Student: The target is a GyrI-like domain-containing protein from Paenibacillus: MNYRIETKESFQVFGIERVFQTSGDGDGPTTPGGLWQQCHANGEVERLATNAGELPVYLSKDLYKVHAVCSYRKTEKDTFPYMLCSFKSDSSKTEGYSEITIPSHTWAIFPSELFTWDQFNDSIESLYHRFYSEWLPTAGYEQVDGMEFEVYGGRDGLNYVELWFAVRKTS

The starting minibinder is: MKKELTEQDERQIENANKLIKKGRKKAAVLILAEVINKFKSGDANEDLLERFREIFDAKKDKGGLSDEDYDLLIEIAEEIIEDLR

Tutor: Every structure and outcome here is predicted, and nothing comes from measurement.

Student: Suppose I introduce N15H, K26R, A27N and I31V. Binder Asn15 and Ile31 rest on target Tyr132, Lys26 pairs with target Asp122, and Ala27's backbone bonds to target Glu125. What happens to binding?

Tutor: Predicted binding decreases sharply. No reliable pose emerges, so contacts cannot explain the loss.

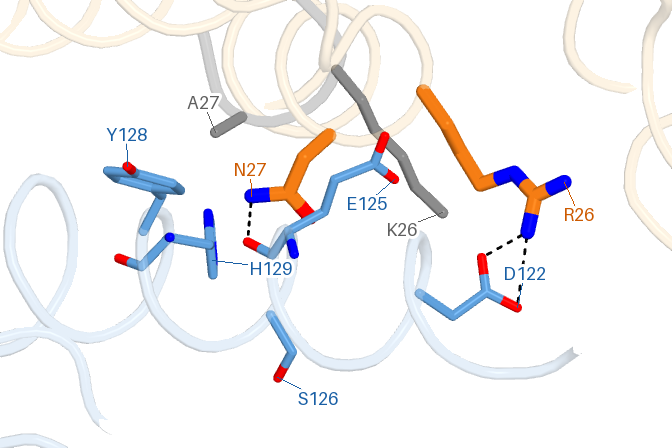
A27N and K26R near target Asp122 and Glu125, with old side chains gray, new ones orange and target residues blue. Dashes in these pictures mark polar contacts in a single prediction; the text follows the consensus of the predictions, so the two can differ.

Student: Binder Gln8 grazes target Pro137, while Lys22, Ala27 and Glu34 bond to target Glu148, Glu125 and His129 respectively. After Q8E, K22Y, A27N and E34K, how well does it bind?

Tutor: Probably far less well, with no dependable pose predicted. Tyrosine cannot keep Lys22's salt bridge, which may contribute.

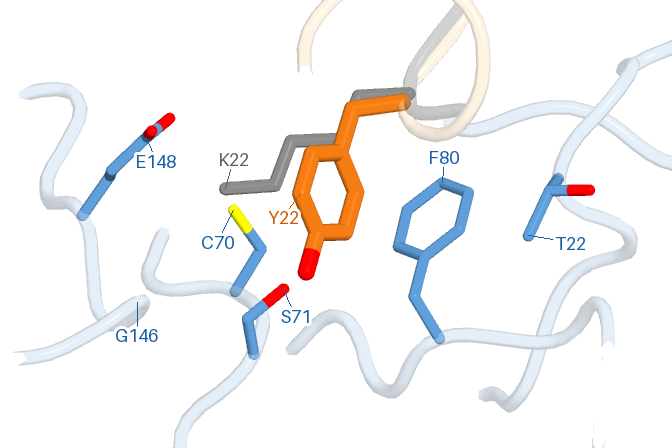
K22Y, overlaid on the earlier pose, near target Cys70, Gly146 and Glu148.

Student: Binder Lys18 brushes target Gln143, and Ile20 and Lys21 lie by target Thr22. Do K18N, I20L and K21E hold the target more firmly?

Tutor: No, much less firmly, by prediction. Binder Asn18 loses touch, while Leu20 and Glu21 stay by Thr22. Contacts explain little, though losing positive charge may hurt against an acidic site.

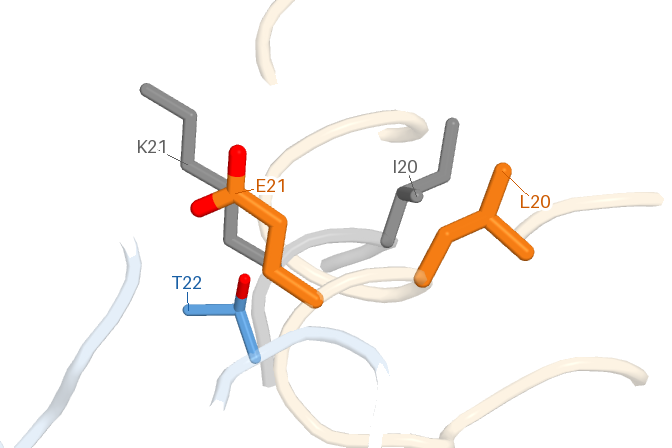
K21E and I20L beside target Thr22.

Student: Binder Asn15 and Ile31 meet target Tyr132, and Glu34 hydrogen-bonds to target His129 and Ser133. True or false: N15L, I31L and E34S would favor binding.

Tutor: False; they are predicted to disfavor it strongly, leaving the pose uncertain. Serine may be too short for those bonds, but no mutation is isolated.

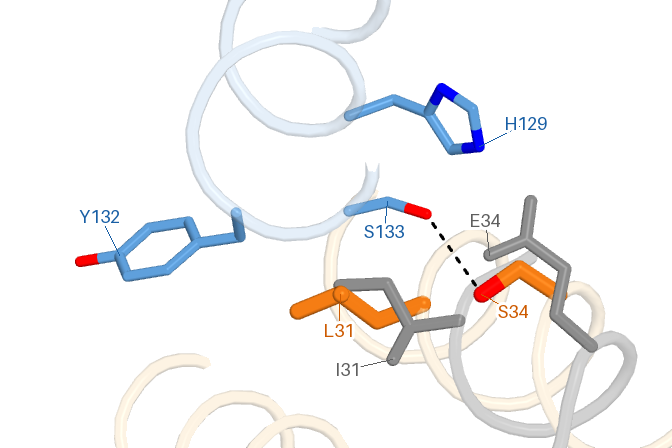
I31L and E34S near target His129, Tyr132 and Ser133.

Student: What are K18N, K21L, K26M and A27V likely to do? The old residues touch target Gln143, Thr22, Asp122 and Glu125 respectively.

Tutor: Likely diminish predicted binding greatly. Binder Leu21 keeps its contact, but Asn18 disengages and Met26 loses the salt bridge. Val27 trades a backbone bond for packing against target Glu125, Tyr128 and His129, perhaps crowding the second helix's approach.

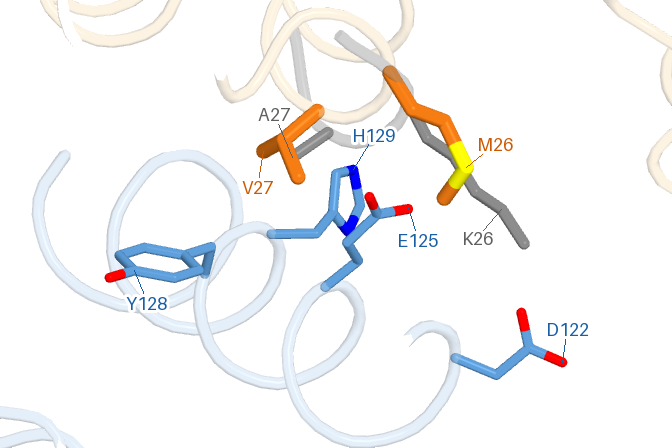
A27V and K26M near target Asp122, Glu125, Tyr128 and His129.

Student: Suppose I introduce K18R, I20T and R24E. The first two positions only skim the target, while binder loop residue Arg24 lies against target Ile124, Glu125 and Tyr128 and pairs with Glu150. What happens?

Tutor: Computed binding decreases steeply, and no trustworthy pose remains. The target's glutamates plausibly repel binder Glu24.

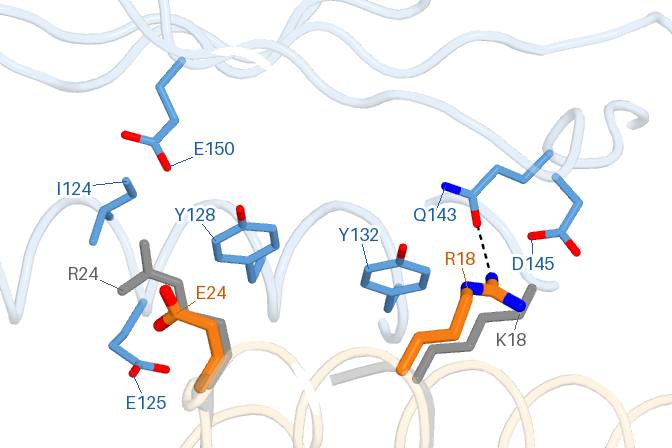
R24E and K18R near target Glu125, Tyr128, Gln143 and Glu150.

Student: After K18R, K21A and K26R, replacing lysines that touch target Gln143, Thr22 and Asp122, how well does it bind?

Tutor: Probably less well, the predictions say, so the start remains the incumbent. Those contacts all survive, including the salt bridge from binder position 26, leaving the decline unexplained.

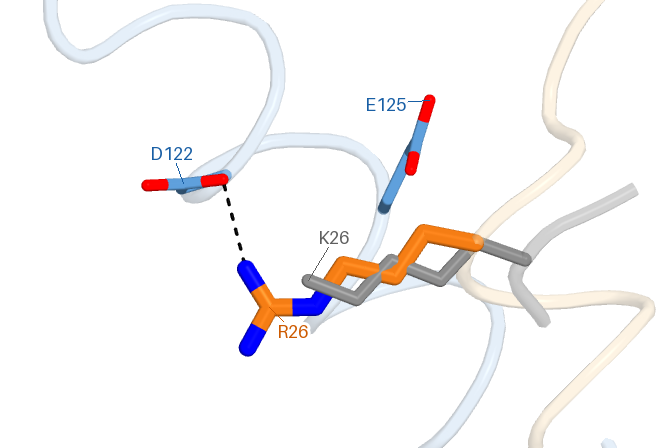
K26R beside target Asp122 and Glu125.

Student: Binder Gln8 grazes target Pro137, Arg24 pairs with target Glu150, and Leu30 leans on target His129. Do Q8V, R24H and L30M hold the target more firmly than the incumbent?

Tutor: Yes, more firmly in the prediction, and all three carry forward. Binder His24 gives up the salt bridge but hydrogen-bonds to target Glu125 and Tyr128, nestling against both. Met30 keeps the His129 contact, Val8 has no steady partner, and binder Lys22 gains a bond to target Ser71. A compact polar ring may suit the loop, though the credit is shared.

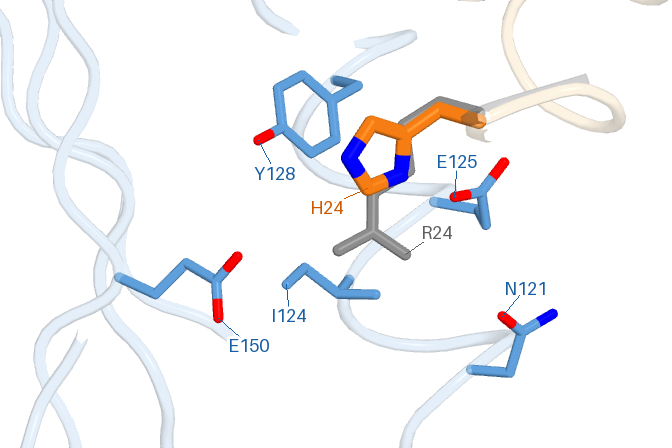
R24H among target Glu125, Tyr128 and Glu150.

Student: Binder Gln12 bonds to target Tyr132's backbone, Asn15 rests on that residue, Lys26 pairs with target Asp122, and Glu34 bonds to target His129 and Ser133. True or false: Q12R, N15G, K26L and E34D would favor binding.

Tutor: True, as modelled, and this becomes the incumbent. Binder Arg12 bonds to target Ser133's backbone and side chain, and the shorter Asp34 keeps its hydrogen bonds. Leu26 loses the salt bridge but stays on target Glu125, while Gly15 only brushes Tyr132. Binder Arg11 and Lys18 gain bonds to target Pro137 and Gln143, suggesting that the first helix seats better.

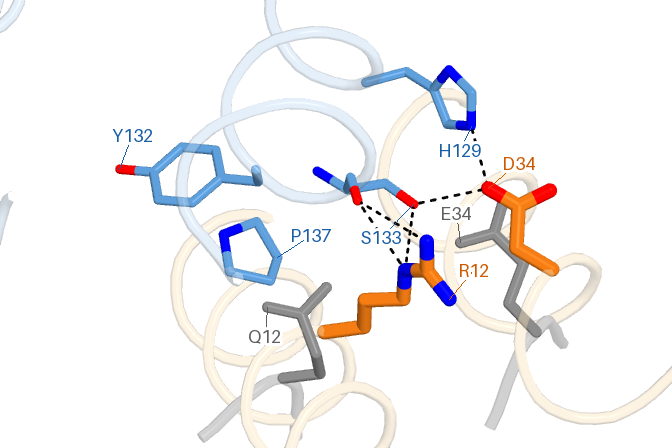
Q12R and E34D near target His129, Tyr132 and Ser133.

Student: What are L19Y, K22R and M30K likely to do? Binder Leu19 covers target Tyr128 and Tyr132, Lys22 reaches target Cys70, Ser71, Phe80, Gly146 and Glu148, and Met30 meets target His129.

Tutor: Likely diminish modelled binding greatly. Binder Tyr19 and Lys18 gain bonds to target Glu148, but Arg22 loses Cys70 and binder Ile31 leaves Tyr132. The bulkier residues may disturb packing that matters more than the added bonds.

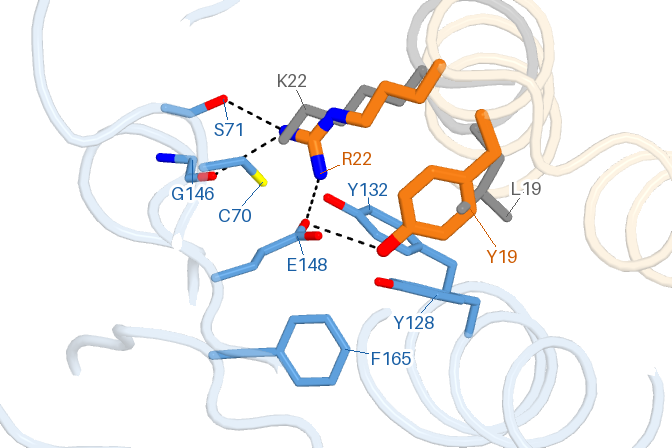
K22R and L19Y near target Cys70, Tyr128, Tyr132 and Glu148.

Student: Suppose I introduce H24R, L26R and G64D. Binder His24 and Leu26 both bond to target Glu125, while Gly64 has no steady partner. What happens?

Tutor: Predicted binding decreases. Binder Arg24 forms a salt bridge with target Glu150, and Arg26 with target Asp122 and Glu125. Yet binder Lys22 loses target Ser71 and Phe80, so the long arginines may shift the binder's seating.

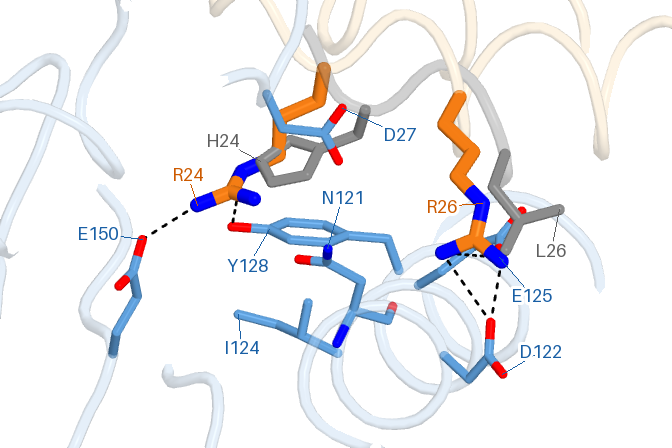
H24R and L26R near target Asp122, Glu125 and Glu150.

Student: Binder Val8 skims target Pro137, while Lys22, Ala27 and Asp34 bond to target Glu148, Glu125 and His129. After V8D, K22H, A27F and D34L, how well does it bind?

Tutor: Probably far less well, with no convincing pose computed. Phenylalanine may not fit alanine's space, and leucine cannot replace aspartate's hydrogen bonds.

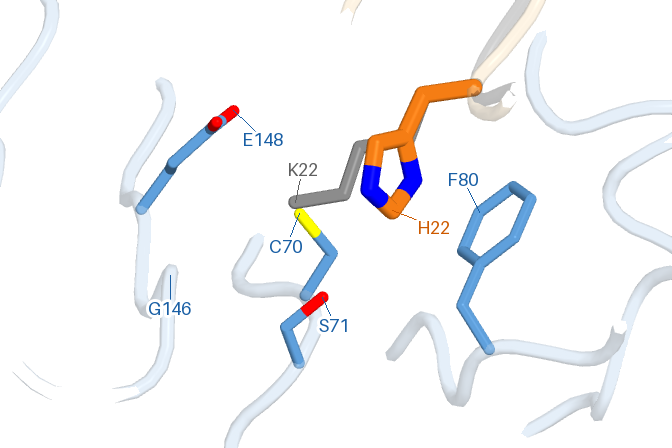
K22H, overlaid on the earlier pose, near target Ser71, Phe80 and Glu148.

Student: Binder Arg12 and Lys18 bond to target Ser133 and Gln143, while Ile20 and Lys25 graze target Thr22 and Glu125. Do R12Y, K18E, I20L and K25F tighten the grip?

Tutor: No, the predicted grip is much looser. Binder Tyr12 still bonds to Ser133's backbone, but it and Asp34 lack bonds to that hydroxyl. Glu18 leaves Gln143 for target Tyr132, and Leu20 and Phe25 offer little contact. Lost hydrogen bonds and positive charge could both matter.

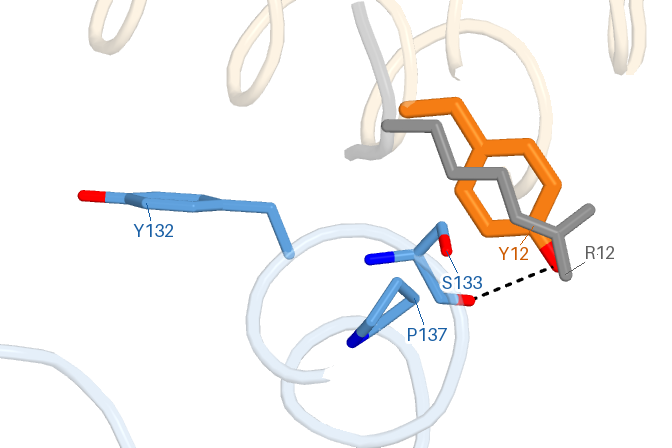
R12Y near target Tyr132, Ser133 and Pro137.

Student: Binder Arg11 touches target Pro137 and bonds to its backbone, whereas Asn37 and Tyr70 make no lasting target contact. True or false: R11K, N37M and Y70E would favor binding.

Tutor: False; predicted binding is about the same, and the incumbent stays. Binder Lys11 reproduces arginine's contacts, so either long, positive side chain seems to serve.

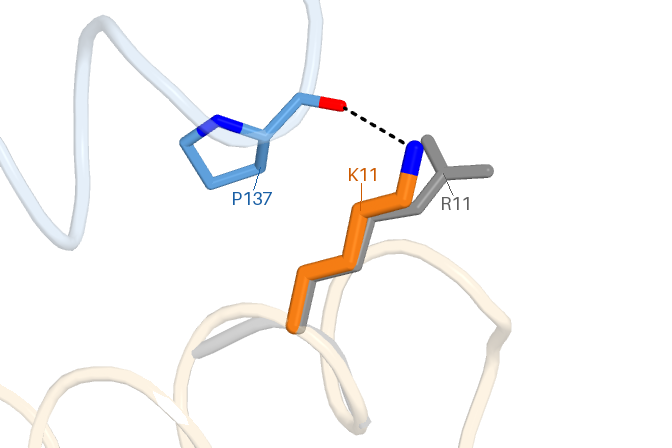
R11K beside target Pro137.

Student: What are V8Q, R12Q, G15H and K22R likely to do? Binder Val8 and Gly15 brush target Pro137 and Tyr132, Arg12 holds target Ser133, and Lys22 bonds to target Ser71, Gly146 and Glu148.

Tutor: Likely nothing much, by prediction, so the incumbent stands. Binder Gln12 still bonds to Ser133, and Arg22 retains only target Phe80 and Glu148. Binder Arg11 and Lys18 lose their bonds, but His15 settles against Tyr132, perhaps compensating.

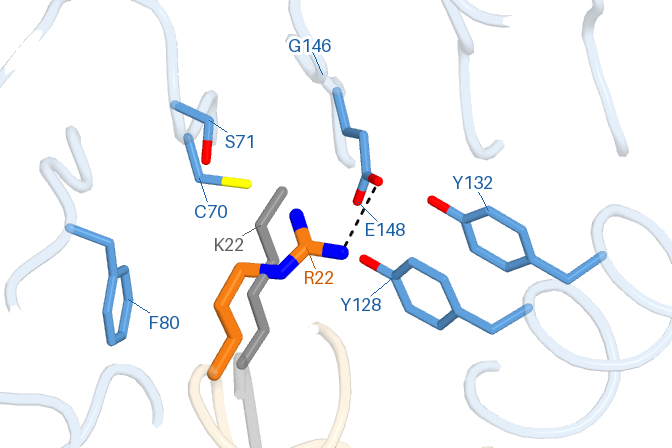
K22R near target Ser71, Phe80 and Glu148.

Student: Suppose I introduce H24M, I31L and D67G. Binder His24 bonds to target Glu125, Ile31 lies against target His129, Tyr132 and Ser133, and binder Asp67 has no steady partner. What happens?

Tutor: Expected binding decreases sharply. Binder Leu31 keeps its contacts and Gly67 gains none. Met24 still packs but loses the hydrogen bond, while binder Lys22 slips from target Cys70, Ser71 and Phe80. His24 may help position that lysine, though this round does not isolate it.

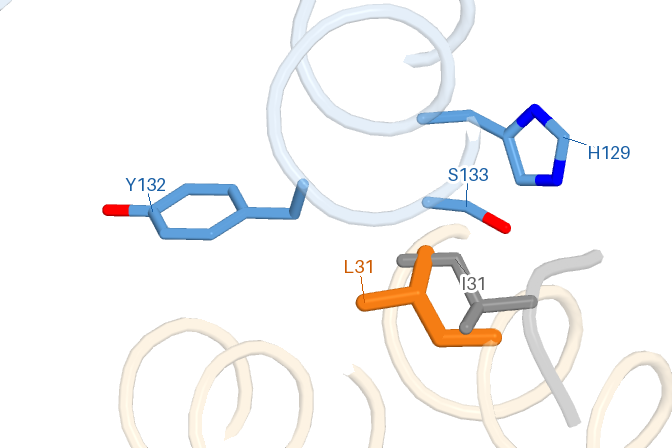
I31L against target His129, Tyr132 and Ser133.

Student: Which design is best overall?

Tutor: The one from round nine, carrying Q8V, Q12R, N15G, R24H, K26L, L30M and E34D, is predicted to bind far better than the start: MKKELTEVDERRIEGANKLIKKGHKLAAVMILADVINKFKSGDANEDLLERFREIFDAKKDKGGLSDEDYDLLIEIAEEIIEDLR

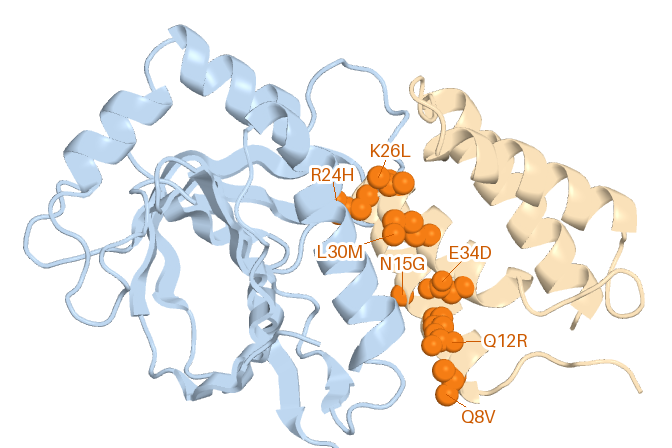
The final complex, with the target pale blue, the binder pale orange and side chains changed from the start as orange spheres.

Student: What does this target want from a binder?

Tutor: The predictions favor hydrophobic binder residues Leu19, Met30 and Ile31 along the target helix bearing Tyr128, His129 and Tyr132. Beside target Glu125, they favor a hydrogen-bonding histidine at binder position 24 and a small alanine at 27, while 26 needs no salt bridge.

They also favor positive side chains on the first helix: Lys22 reaching target Ser71, Phe80 and Glu148, Lys18 toward target Gln143, and arginine or lysine at 11 by target Pro137. Binder Arg12 and Asp34 supply hydrogen bonds to target Ser133.

They disfavor designs with acids at binder positions 18, 21 or 24, bulk at 19 or 27, or no carboxylate at 34, and extra salt bridges do not guarantee a gain. Because the mutations come in groups, each preference remains an inference.